Q: The target is a lactoylglutathione lyase-like lyase from Pseudomonas: MIGYVMIGSNDIKKSRRFYDPLMKFLGAAPKATASDERVAYVPAGGSPVLALTRPYNGEPASAGNGTMIALPVASRSLVEEAYALVLSLGAVDDGAPGVRSDGVNSFYSCYFRDTVGNKLCICHFG

The starting nanobody, numbered sequentially, is: QVQLQESGGGLVQAGGSLRLSCAASGSISSSDVMGWYRQAPGKQREFVAISNGDKTYYAGSVKGRFTISRDNAKNTVYLQMNSLEPEDTAVYYCNVVRDYRFYWGQGTQVTVSA

Folding the sequences together gives this model.
Amino acid sequence: MIGYVMIGSNDIKKSRRFYDPLMKFLGAAPKATASDERVAYVPAGGSPVLALTRPYNGEPASAGNGTMIALPVASRSLVEEAYALVLSLGAVDDGAPGVRSDGVNSFYSCYFRDTVGNKLCICHFG
Amino acid sequence: QVQLQESGGGLVQAGGSLRLSCAASGSISSSDVMGWYRQAPGKQREFVAISNGDKTYYAGSVKGRFTISRDNAKNTVYLQMNSLEPEDTAVYYCNVVRDYRFYWGQGTQVTVSA
């Protein structure tokens, strides 16, 4: 399906202060390139799922309006803990944890923007 | 390490109010994220309220009825619970997130009778 998602960053060290703790909470460890221009987050025994990079074209990175990255977790409690964690890391709230789908399977999610405006979601299908 | 102690739980009739307190053993800074969660019998623990700096966040089921506040000088976070309903019956837990670590209290029982 999706191999991984790439997020552009103008300051990789600063972006890592936000994403290293979040991705560790989600079970993925940072793996930086030798040049420190790119960081990938890799689950144990897996392939990269999210990466940070300076834009290839040399232009400043920006948040993509209408783009949102959803990161799944195994329980509703983990959605709530991730929400508290990202707020502690300087995230901007964009929707507190709650049910968003009313079908047979609940979609439980929170929404936030990272410190530079990229929109993310932590979600649980159940 | 932060140690948390909740207090103020008890039995209250529907429509009543309670104020929960959570005292922290160490200094609380404005960058600490503090919160209240609850767990009713047979249910998963759920988010109630979070305080982060000057901003507060609430679960939909308690918005407008509950108010989280903090007094950093006293290292204490509060939950004012108004218009209580029987479905608010649960053990209420205090939480602090600091340096990507989670610290939890032992909980205080709130029981709302019809």

A: Every structure and binding outcome here is computed rather than measured.

Q: With tyrosine in place of Val33 in CDR1 and phenylalanine in place of Asn52 in CDR2, how well does the nanobody bind?

A: Far less well, by prediction. Val33 rests against the target's Ser88, while Asn52 hydrogen-bonds to the backbone of neighbouring Leu87. The variant finds no reliable pose. Two rings may crowd this helix, but neither can be blamed alone.

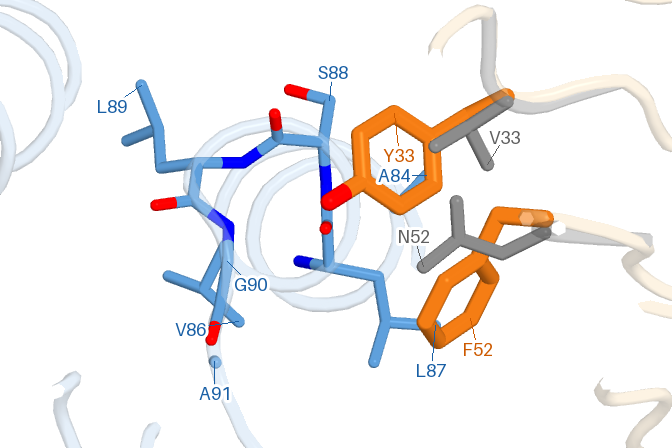
Tyr33 and Phe52 overlaid on the starting pose near target Leu87 and Ser88, with old side chains gray, new ones orange and target residues blue. Each close-up shows one of several predicted models, with close polar atoms joined by dashes; the description keeps to bonds found in a majority of the models.

Q: Should alanine in place of Tyr100, with lysine in place of Arg101, both in CDR3, be considered a gain-of-binding variant?

A: Yes, it is predicted to gain binding. Alanine keeps tyrosine's contact with the target's Pro21, neither residue at 101 touches the target steadily, and Asn52 loses its hydrogen bond. These contacts don't explain the gain. This becomes the template, the best design so far, on which further substitutions are made.

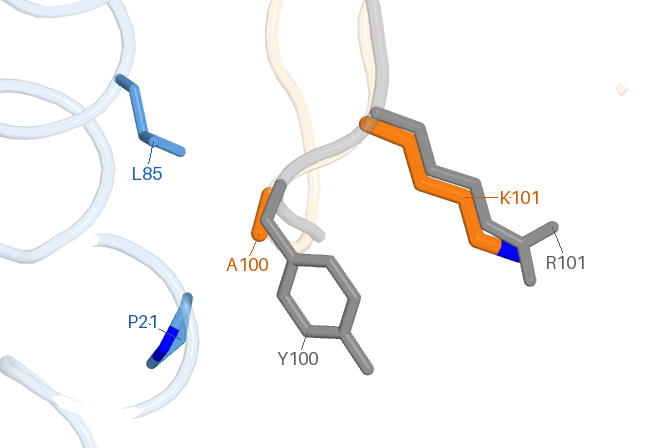
Ala100 and Lys101, with target Pro21 and Leu85.

Q: Could threonine in place of Ile50 in CDR2, with tryptophan in place of Phe102 in CDR3, weaken the interaction?

A: Yes, it likely weakens it greatly. Ile50 lies against the target's Tyr83 and Ala84, and Phe102 against its Phe25, Glu81 and Leu85. No convincing pose remains. Threonine may offer too little nonpolar surface, or tryptophan too much bulk.

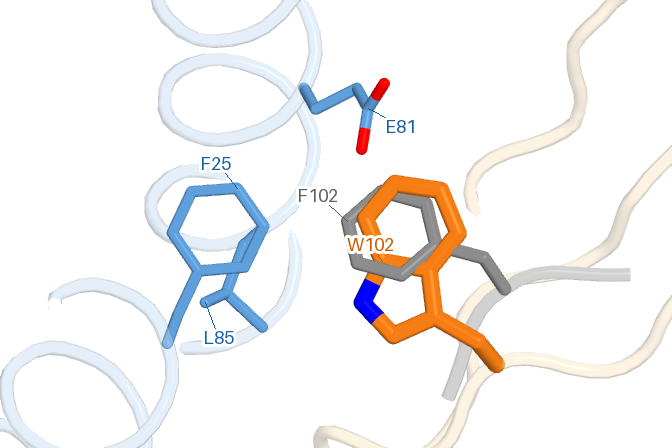
Trp102 with target Phe25, Glu81 and Leu85.

Q: What verdict would you give lysine in place of Tyr57 in CDR2?

A: Unfavourable; predicted binding goes down. Tyrosine covers the target's Tyr83, Leu87 and Asp93. Lysine forms a salt bridge with Asp93 and touches Ala96, which apparently cannot make up for the ring's packing.

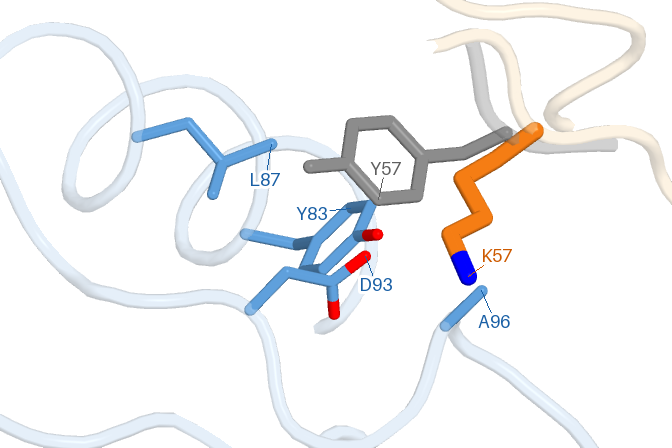
Lys57 with target Tyr83, Leu87, Asp93 and Ala96.

Q: Would histidine in place of Tyr57, with leucine in place of Phe102, be a gain or a loss?

A: A predicted loss. Histidine keeps the target's Tyr83 and hydrogen-bonds to Asp93, but lets go of Leu87, which the binder's Ile50 picks up. Leucine retains Glu81 while losing Phe25 and Leu85. That lost hydrophobic contact is a plausible cause, though the pair leaves it uncertain.

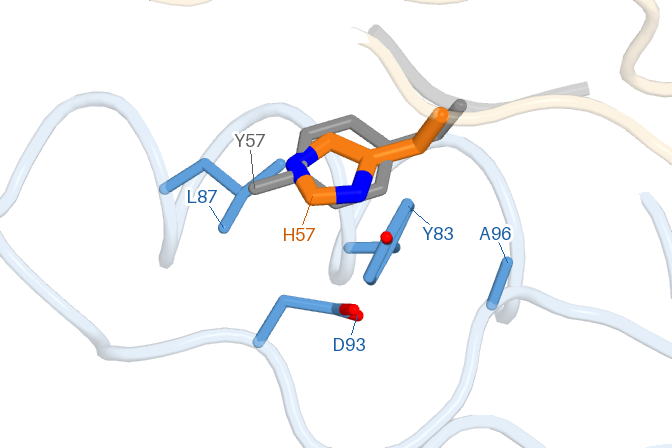
His57 with target Tyr83, Leu87, Asp93 and Ala96.

Q: Up, down, or flat: binding with aspartate in place of Asn52 and leucine in place of Phe102?

A: Far down, in the prediction, with no dependable pose. Asn52 only grazes the target's Leu87, and aspartate would bring a charge beside that nonpolar residue. This may compound the removal of the ring at 102.

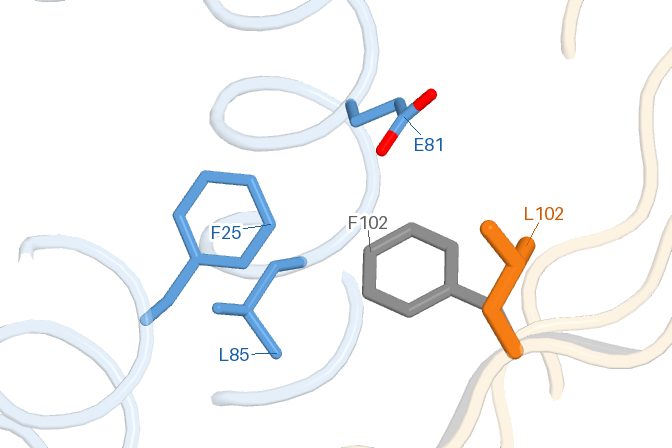
Leu102 overlaid on the template's pose, with target Phe25, Glu81 and Leu85.

Q: With glutamine alone in place of Phe102, how well does it bind?

A: Probably far less well than before. The model no longer settles on a pose, so this position matters in itself. A flexible, polar amide seems a poor substitute for a ring lying against the target's Phe25 and Leu85.

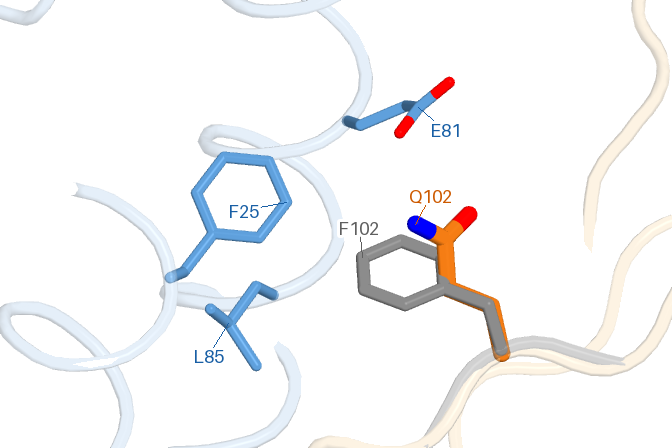
Gln102 overlaid on the template's pose, with target Phe25, Glu81 and Leu85.

Q: Does tyrosine in place of Ala100 count as a gain-of-binding variant?

A: No, it is predicted to lose binding. Tyrosine adds the target's Leu85 and Leu89 to the Pro21 contact, and Asn52 recovers its hydrogen bond, so the contacts don't account for the loss. Since Lys101 stays, this reversal suggests that alanine itself helps, perhaps by fitting more easily between the helices.

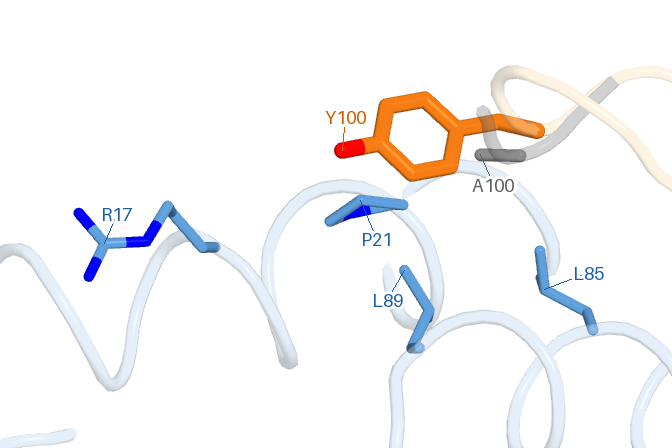
Tyr100 with target Pro21, Leu85 and Leu89.

Q: Could methionine in place of Ile50, with histidine in place of Tyr57, weaken the interaction?

A: Unlikely; it is predicted to strengthen it. Methionine keeps the target's Tyr83 and Ala84. Histidine leaves Leu87 and Asp93, stays on Tyr83, hydrogen-bonds to Glu80 and meets the loop residues Ala96 and Pro97.

Elsewhere, the binder's Lys55 gains a salt bridge to Asp93, Tyr37 reaches Glu81 and Ala100 reaches Leu85, while framework residues Arg45 and Phe47 lose backbone hydrogen bonds. Flexible methionine may allow this reseating. Both substitutions enter the template.

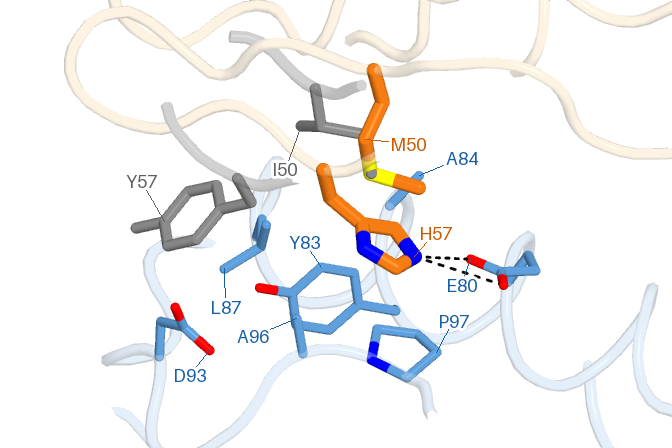
Met50 and His57 with target Glu80, Tyr83, Ala84, Ala96 and Pro97.

Q: What is the verdict on tyrosine in place of Phe102?

A: Unfavourable; modelled binding falls. Tyrosine hydrogen-bonds to the backbone of the target's Glu81 and keeps Leu85, but loses Phe25. Accommodating a hydroxyl in this largely nonpolar spot may cost more than the bond returns.

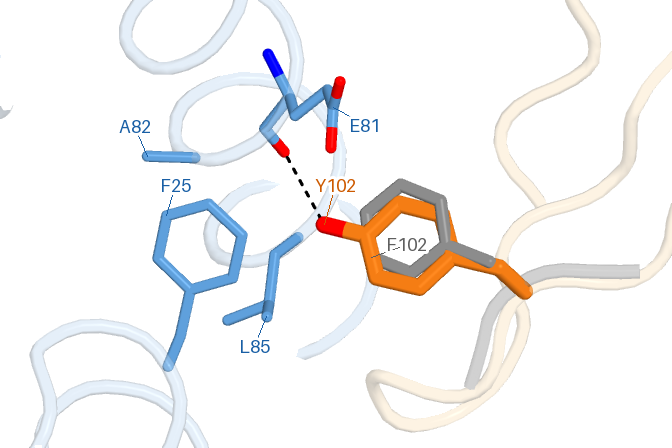
Tyr102 with target Phe25, Glu81 and Leu85.

Q: Would histidine in place of Asn52 be a gain or a loss?

A: A predicted gain, and it joins the template. Both residues lean on the target's Leu87, so no new partner explains it. A compact ring may simply cover the leucine better than an amide does.

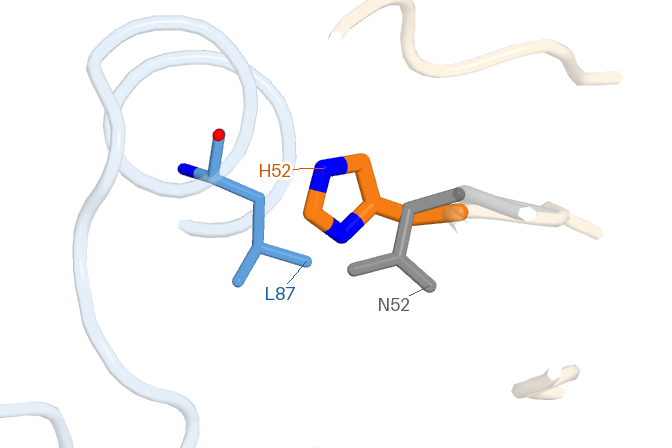
His52 with target Leu87.

Q: Up, down, or flat: binding with tyrosine in place of His57?

A: Sharply down, by prediction. Tyrosine hydrogen-bonds to the target's Tyr83 and keeps Ala96, but gives up Pro97 and the hydrogen bond to Glu80. With Met50 and His52 present, the smaller ring appears to suit this spot much better.

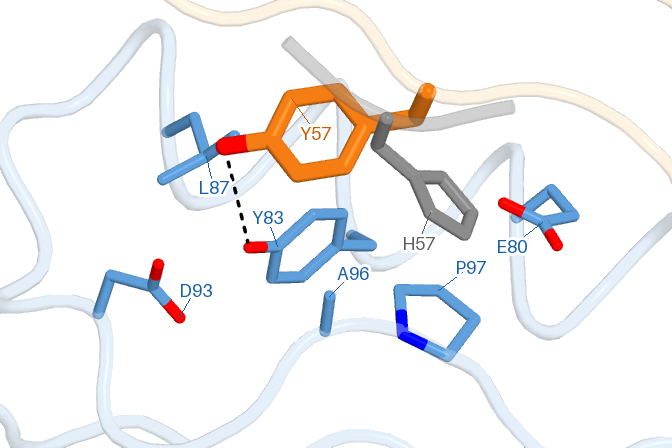
Tyr57 with target Glu80, Tyr83, Ala96 and Pro97.

Q: With arginine in place of Ser31 in CDR1 and proline in place of Val97 in CDR3, how well does it bind?

A: Probably much less well. Serine skims the target's Leu87 and Ser88, whereas arginine makes no lasting contact. Proline keeps valine's partners, Ala84 and Ser88, and adds Leu85. However, the binder's Val33, His57 and Ala100 each lose a contact, while Phe47 gains a hold on Ser77. Proline's constrained backbone may shift how the nanobody sits.

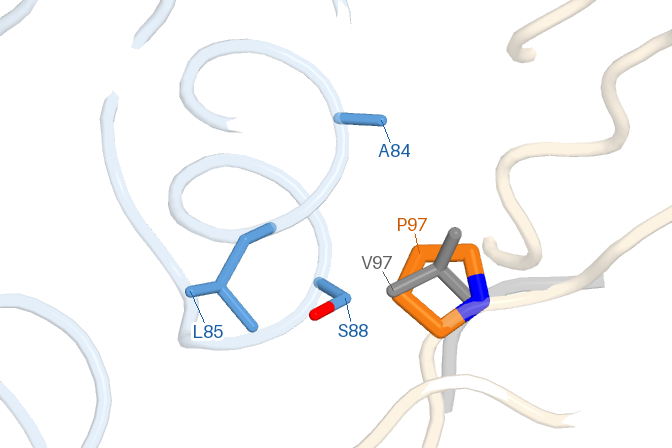
Pro97 of the binder with target Ala84, Leu85 and Ser88.

Q: Is arginine alone in place of Ser31 a gain-of-binding variant?

A: No, predicted binding is about unchanged, and the template keeps serine. Either residue just brushes the target's Leu87 and Ser88. This points to proline as the main cause of the previous loss.

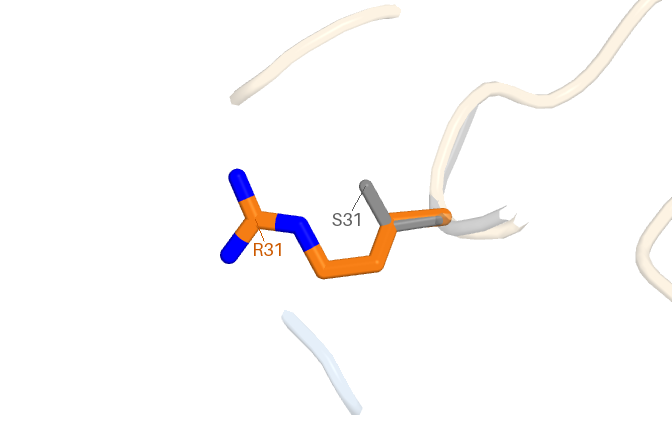
Arg31, with no target residue close enough to be drawn.

Q: Could serine in place of Met50, with aspartate in place of Ala100, weaken the interaction?

A: Yes, it likely weakens it severely, leaving no credible pose. Serine would remove most of the side chain covering the target's Tyr83 and Ala84. Aspartate would put a charge among Pro21, Leu85 and Leu89, where alanine nestles and makes a backbone hydrogen bond with Ser88. Either could be responsible.

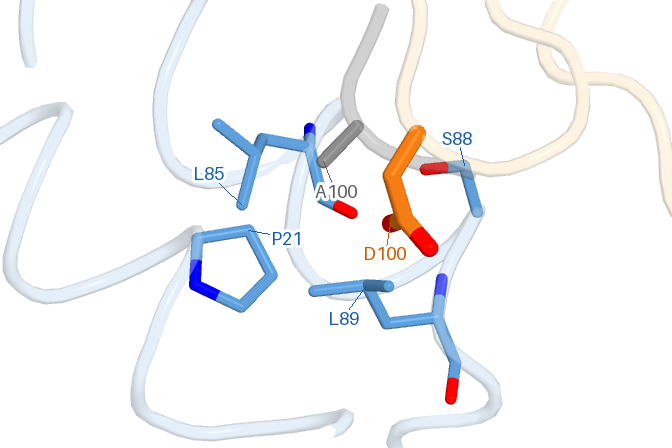
Asp100 overlaid on the template's pose, with target Pro21, Leu85, Ser88 and Leu89.

Q: What verdict would you give tryptophan in place of His57, with tyrosine in place of Phe102?

A: Strongly unfavourable; predicted binding drops a long way. Tryptophan lies on the target's Tyr83 and Leu87, abandoning Glu80, Ala96 and Pro97. Tyrosine keeps all of phenylalanine's partners and hydrogen-bonds to the Glu81 backbone. It fared worse alone too, so both substitutions may contribute.

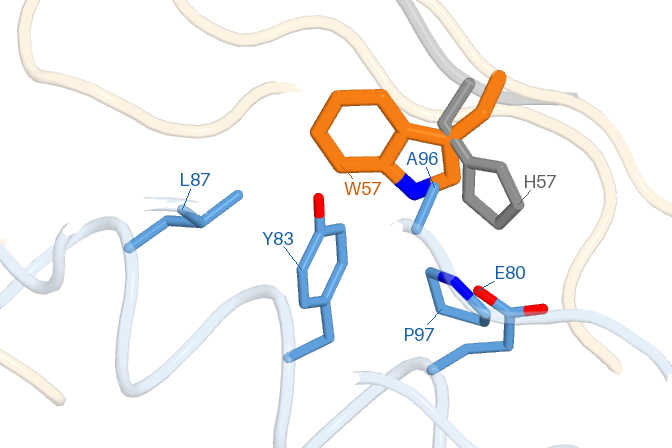
Trp57 with target Glu80, Tyr83, Leu87, Ala96 and Pro97.

Q: Which design comes out best overall?

A: The template with Met50, His52, His57, Ala100 and Lys101, predicted to bind far better than the start, with a confidently modelled interface: QVQLQESGGGLVQAGGSLRLSCAASGSISSSDVMGWYRQAPGKQREFVAMSHGDKTHYAGSVKGRFTISRDNAKNTVYLQMNSLEPEDTAVYYCNVVRDAKFYWGQGTQVTVSA

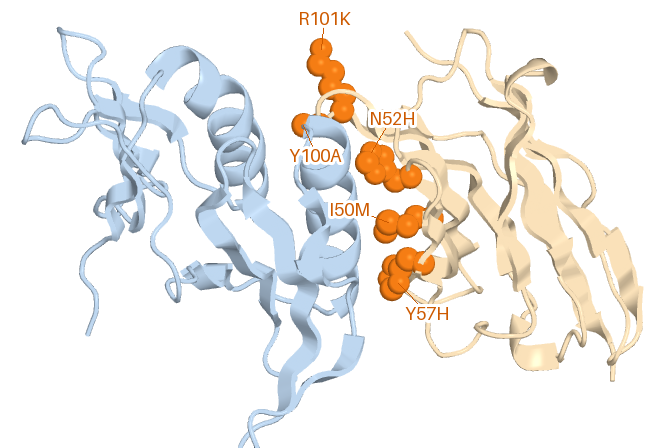
The final complex, with the target pale blue, the binder pale orange and side chains that differ from the start as orange spheres.

Q: What does this target want from a binder?

A: The predictions favour close, mostly nonpolar coverage of its helical surface around Glu80 to Leu89. On the binder, that means phenylalanine at 102 against Phe25 and Leu85, a small alanine at 100 beside Pro21, and methionine at 50 over Tyr83 and Ala84. Val33 and Val97 flank the target's Ser88, while framework Tyr37 and Phe47 meet its Glu81 and Glu80.

Histidine is favoured at 52, against Leu87, and in this setting at 57, where it bonds to Glu80 while Lys55 pairs with Asp93. Position 31 tolerates arginine.

The predictions argue against replacing Phe102, putting larger rings at 57 or tyrosine at 100 and, less directly, proline at 97. Small polar residues at 50, aspartate at 52 or 100, and bulky rings at 33 and 52 are suspect, though tried only in pairs. An added hydrogen bond or salt bridge does not by itself secure better predicted binding.